# A minibinder for a Clostridiales nucleotidyltransferase domain

## The starting design and how it sits

The target is a polymerase beta nucleotidyltransferase domain-containing protein from a Clostridiales bacterium, possibly just one domain of it. The binder is a 74-residue helical miniprotein. All structures and binding effects here are computed predictions, not measurements.

Target sequence: MPFKHGVDEEWKQRLEGEIERMKSIFPTMGIQKALLFGSAARGDVTESSDIDLILIKDTEARFLDRLEEALAALEPRVDLDVLVYTPEEFEELVRTRPFFERALKEGRVLYEA

Starting design: RRRRYTRRGLRRLRRLYRRFRRIYRDYEDDVDADEEAVEDLTEDELERMLPPTASPSRQLLVLRRLIRQIEAQQ

Folding the sequences together gives this model.
Amino acid sequence: MPFKHGVDEEWKQRLEGEIERMKSIFPTMGIQKALLFGSAARGDVTESSDIDLILIKDTEARFLDRLEEALAALEPRVDLDVLVYTPEEFEELVRTRPFFERALKEGRVLYEA
Amino acid sequence: RRRRYTRRGLRRLRRLYRRFRRIYRDYEDDVDADEEAVEDLTEDELERMLPPTASPSRQLLVLRRLIRQIEAQQ
């Protein structure tokens, strides 16, 4: 069977377009870094794929309020999983939690101030 | 400030919970043991128990309790 291109190519283009749109917003958000992780970072994108994003930001806001603030600024047009940590918090998570170590190693940096 | 969750807000909490279940798959079984400890907490108290680097079981417990509490208000 020859390999067939499916609807995933159109969906990949939509996700990349959304990523480019968000990159134009990152400079306004007071973040130091934006890291794409998960299936989008690996190129394993299907119709059900989300954008998975870690933002690094100095902030005193409560964890859930940070998520609301990020979503309000980004106004995502596709499903987006976003996590927001301070630099110190992210360094601790990378040091102690395998998921975050892997996200840092395998992720794609979209923005760095 | 905002004390009620909209339908959109509840969907966002459910997404975050699913994300953390995947991240912390090995810790999920411990969450049921602590459910009684948080059953009488308000939404504000639950949100304060969720610091960004809280233990995996704490994050799962608090998010699940928040979601259940909001669903019961629907």

The binder's helix 1 makes much of the contact. Its R12 pairs with target E68, while its R15 and R19 face an acidic patch formed by target D50, D52, D79 and D81. Binder L13, L16, F20 and I23 cover a hydrophobic surface that includes target F63, L64, L67, L83 and F99.

On helix 2, binder D44 and R48 flank target R62. The following loop lays binder L50 and P52 against target F63, and its backbone hydrogen-bonds to target R97.

## Helix 1 and the loop after it

The first mutant is R15A. Binder R15 forms salt bridges with target D50, D79 and D81. The predicted outcome for binding is a decline. Alanine only grazes target D81, and although binder R19 settles closer against target D52 and D81, the Y24 hydrogen bond to target R97 is lost. The likely cost is leaving clustered carboxylates without a long, positively charged partner. R15 stays.

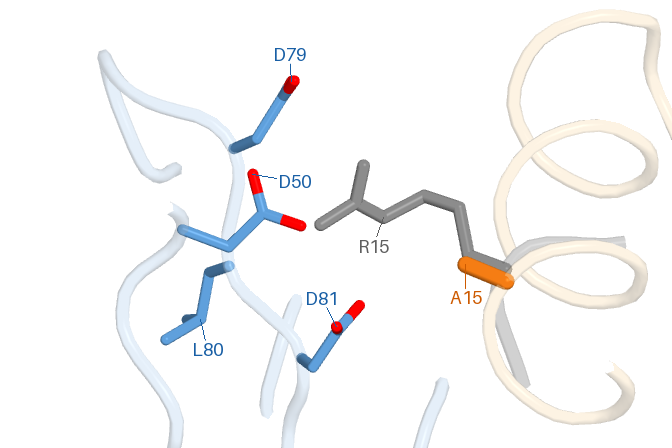
R15A beside target D50, D79, L80 and D81, with the old side chain gray, the new one orange and the target's residues blue. These views use one predicted model apiece and draw its polar contacts as dashes; a bond that most other predictions lack is treated as absent in the text.

Binder Y24 hydrogen-bonds to target R97. Under Y24Q, predicted binding is preserved. Glutamine finds no lasting partner, and binder P56 leaves target R97, while binder R15 and R19 gain contact with target D81 and F37, respectively. The hydrogen bond seems dispensable, or else these shifts offset it. The edit is not carried forward.

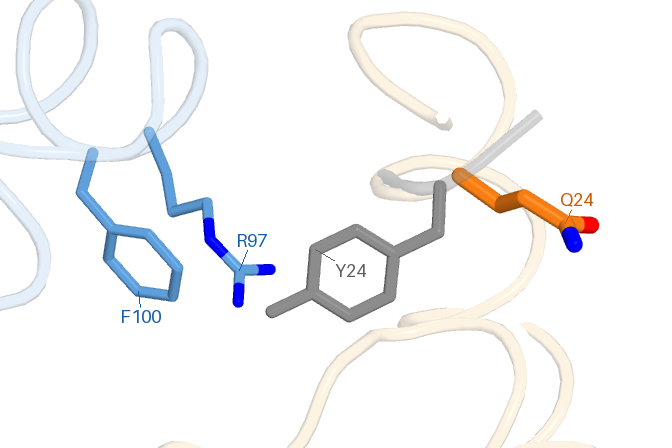
Y24Q with target R97 and F100.

Y27E edits the loop after helix 1, where the tyrosine has no consistent contact with the target. Judged against the best design so far, it confers improved binding in the model. The glutamate forms a salt bridge with target R97 and rests against P98. Binder Y24 trades its hydrogen bond for contact with target F100, and binder R3 pairs with target E68. Giving the target's arginine an opposite charge plausibly drives the gain, and Y27E is carried forward.

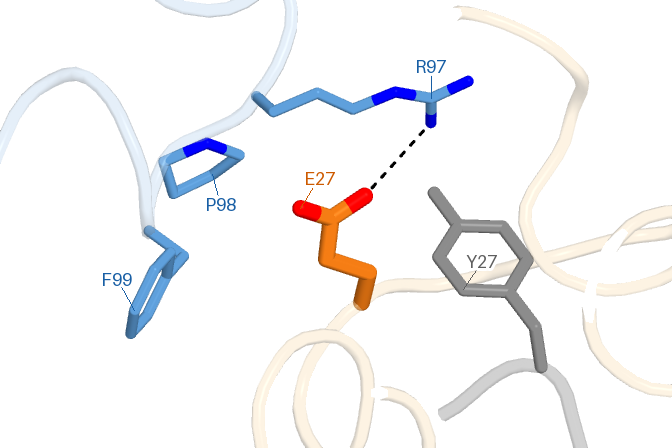
Y27E near target R97, P98 and F99, with the old binder overlaid on the new pose.

## Around the hydrophobic surface

In this design, binder L16 lightly contacts target F63, L64, L67 and L83. With L16V in place, predicted binding falls. Valine brushes only target L67, and binder R3 loses its salt bridges to target D65 and E68. The shorter side chain probably underfills the space, and its branching next to the backbone suits a helix less well. L16 stays.

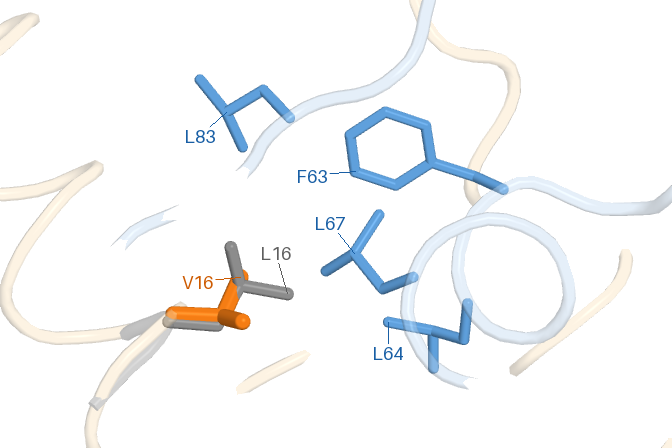
L16V with target F63, L64, L67 and L83.

Binder P52 sits against target F63, Y85 and E89. For this binder, P52Y is predicted to be binding-neutral. The tyrosine does not hold on to the target, and the R15 bridge to target D79 and the T53 contact with target E89 disappear. However, binder P51 moves onto target F63 and binder Y5 onto target L64, which may compensate. P52 is retained.

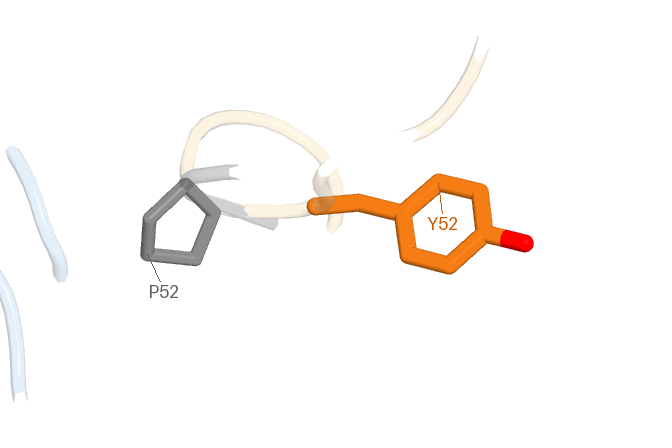
P52Y, with the old binder overlaid on the new pose and no target residue close enough to draw.

Binder L66, on helix 3, just reaches target L64. The L66I variant is dropped, as it is predicted to bind worse. Isoleucine makes the same light contact, so direct contacts do not explain the decline. Binder R3 again loses target D65 and E68. One possibility is that the altered branching disturbs how the binder's helices fit together.

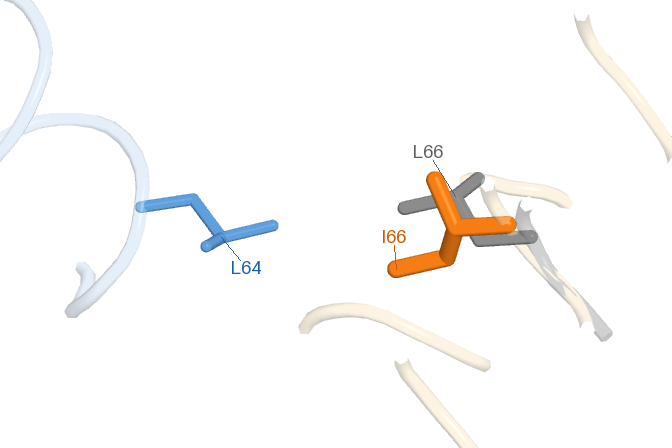
L66I next to target L64.

Back on helix 1, F20L replaces a ring that lies against target F63 and L83. The computed outcome for binding is an improvement. The leucine only skims target L83, and binder L50 loses contact with target F63, while binder E47 is no longer close to the like-charged target D65. The contacts offer no clear explanation, though a smaller side chain may let the helix seat more comfortably. F20L joins Y27E in the best design so far.

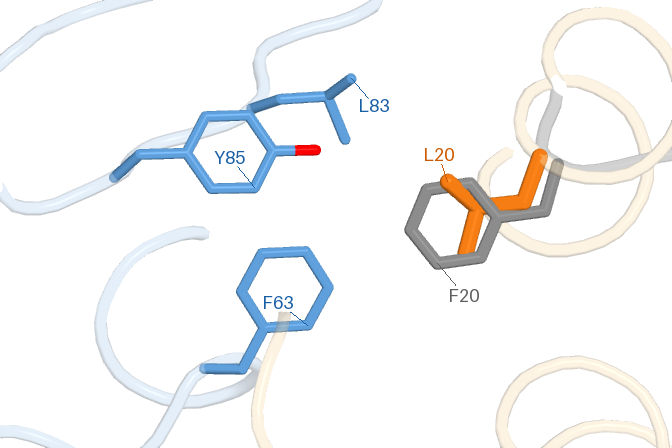
F20L with target F63, L83 and Y85.

## The loops and helix 3

Binder D32 is a loop residue with no regular target partner. Predicted binding under D32E is unchanged. Glutamate keeps the charge and is also out of contact, so the extra length appears irrelevant. D32 stays.

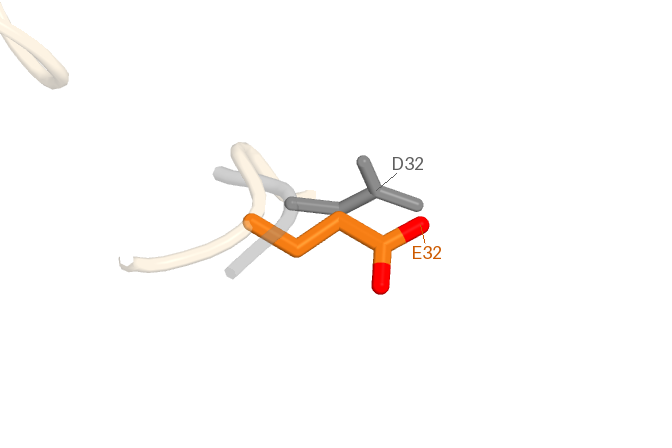
D32E, with no target residue near enough to show.

Binder P51, in the loop after helix 2, likewise makes no persistent contact. Compared with the best design so far, P51D confers better predicted binding. The aspartate does not engage the target either, but binder L50 regains target F63, while binder T53 lets go of target L93. The effect is probably indirect: removing the proline ring may free the loop to place L50 better. P51D is carried forward.

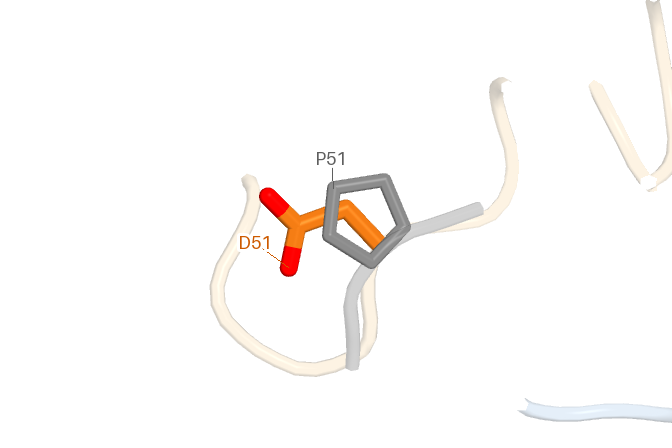
P51D, with no target residue within drawing distance.

Binder R58, on helix 3, has no stable contact with the target. With R58L in place, modelled binding stays level. Leucine makes none either, binder D51 comes near the like-charged target E89, and the R3 bridge to target E68 lapses. The position seems to lie outside the interface, and R58 is retained.

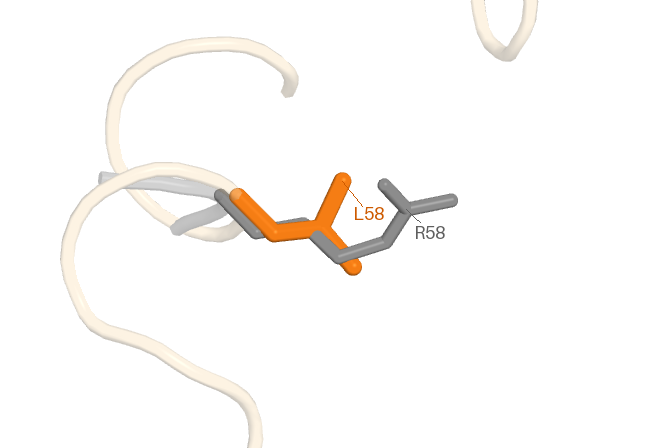
R58L, with no target residue close enough to draw.

## The acidic patch and the charged rim

Binder R19 lies against target F37 and D81 and forms salt bridges with D52 and D81. R19K is predicted to be neutral for binding. Lysine reproduces these contacts, suggesting that arginine's guanidinium group is not specifically needed. R19 stays.

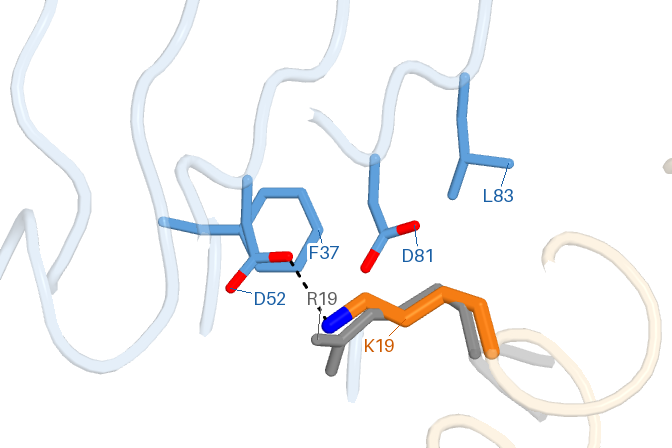
R19K with target F37, D52, D81 and L83.

Binder E28 follows E27 in the loop but has no settled target contact. The E28A variant brings no predicted gain or loss. Alanine touches nothing consistently either, so the useful charge here seems to be that of E27. The edit is set aside.

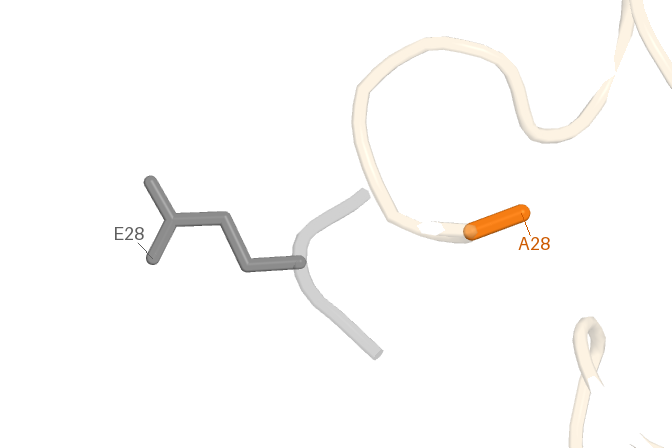
E28A, with the old binder overlaid on the new pose and no target residue near enough to show.

D32E is tried again, now on the design carrying P51D, where D32 is still away from the target. The predicted outcome is no change. Glutamate remains out of contact, and the R3 bridge to target E68 drops out without evident cost. Either acid appears acceptable, and D32 stays.

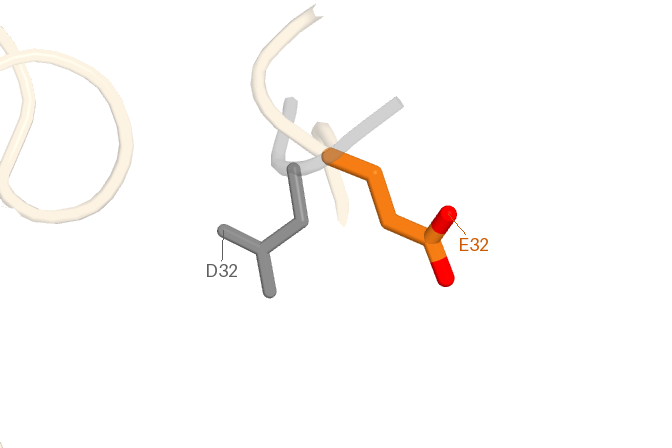
D32E in the design carrying P51D, with no target residue close enough to draw.

On helix 2, binder D44 forms a salt bridge with target R62. Under D44N, computed binding is maintained. Asparagine hydrogen-bonds to the same arginine, so a neutral polar partner seems sufficient. D44 is retained.

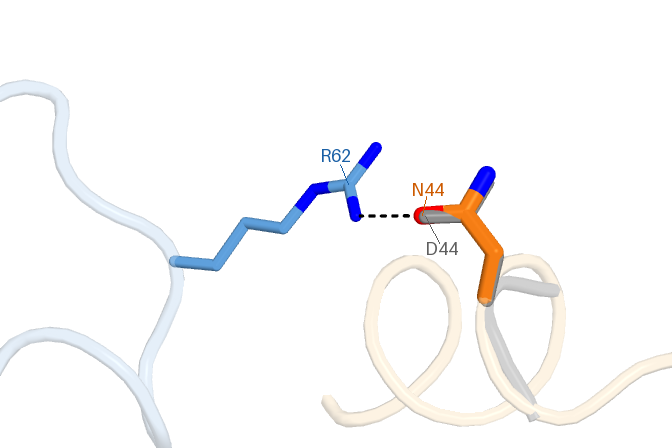
D44N beside target R62.

R19M removes the charge that pairs with target D52 and D81, at the position that also covers F37. Against the best design so far, it confers no change in predicted binding. Methionine lies against target F37, D81 and L83, binder L20 closes in on target L83, and binder R22 takes over the salt bridges to target D52 and D81. As with lysine, a long side chain seems to serve, here probably because a neighbor supplies the charge. R19 stays.

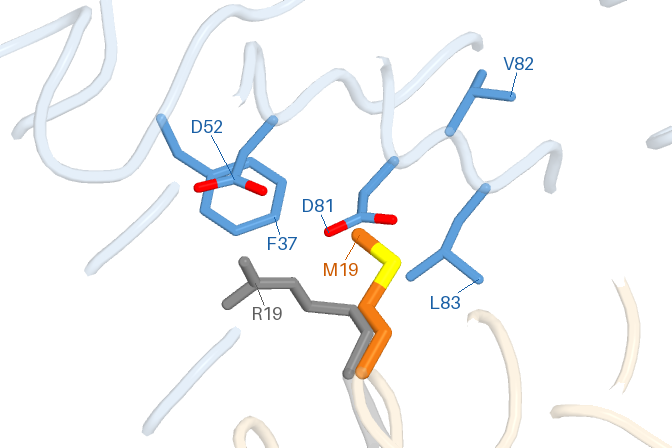
R19M with target F37, D52, D81, V82 and L83.

Binder R48 rests against target R62, putting like charges together. With R48D in place, predicted binding holds level. Aspartate forms a salt bridge with that arginine, while binder R3 loses target E68. Binder D44 and E47 already offer the arginine acidic partners, which may be why another adds little. The edit is not kept.

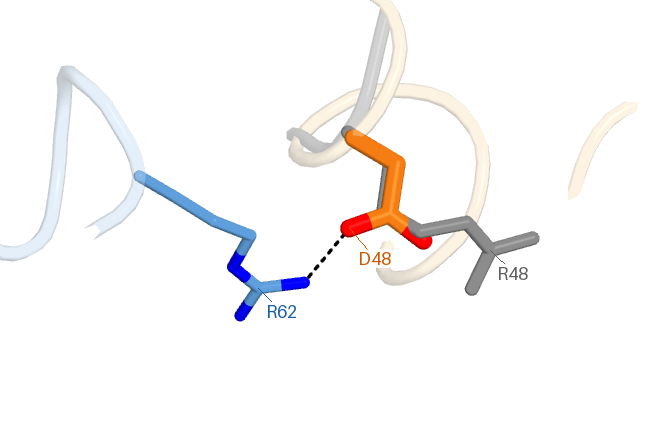
R48D beside target R62.

Near the binder's N-terminus, R3 lies against target E68 and forms a salt bridge with it. R3Q is expected to be binding-neutral. Glutamine makes no lasting contact, so the bridge appears expendable, perhaps because binder R12 also pairs with target E68. This makes its loss a doubtful explanation for the L16V and L66I declines. R3 stays.

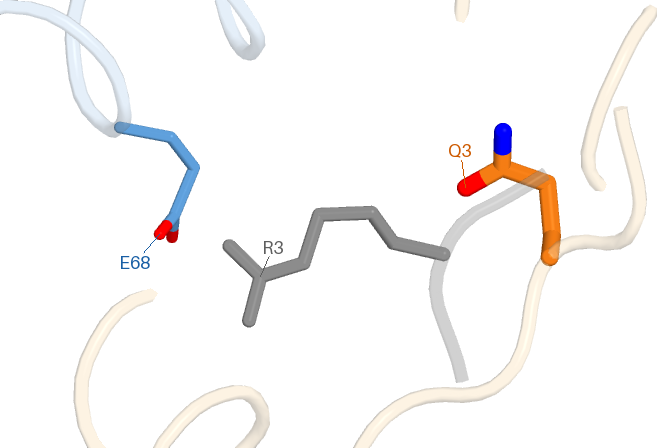
R3Q near target E68.

## The complex as a whole

The best design overall is F20L/Y27E/P51D. It is predicted to bind far better than the starting design, and its interface is modelled with confidence.

Final design: RRRRYTRRGLRRLRRLYRRLRRIYRDEEDDVDADEEAVEDLTEDELERMLDPTASPSRQLLVLRRLIRQIEAQQ

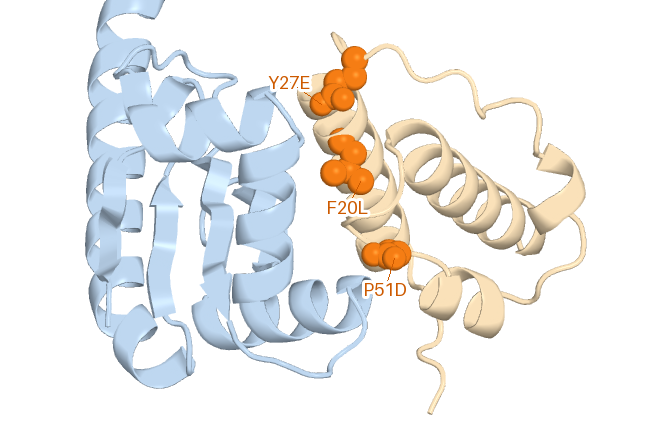
The whole final complex, with the target pale blue, the binder pale orange and the side chains that differ from the start as orange spheres.

## What this target wants

The predictions favor charge pairing at both the acidic patch and target R97. Keep arginine at binder position 15 for target D50, D79 and D81, and glutamate at binder position 27 for target R97. Binder position 19 accepts arginine, lysine or methionine against target F37, though methionine may depend on binder R22 covering target D52 and D81.

Around the hydrophobic surface, shape seems to matter more than bulk. The predictions favor leucine at binder positions 16, 20 and 66, and aspartate over proline at 51, possibly to seat L50 on target F63. Binder R12, L13 and I23 also contribute contacts, to target E68, L64 and F99/F100 respectively, but are untested.

Avoid alanine at binder position 15, valine at 16 and isoleucine at 66, all predicted to weaken binding. The single edits tried at binder positions 3, 24, 28, 32, 44, 48, 52 and 58 make little predicted difference, even when they add a salt bridge to target R62.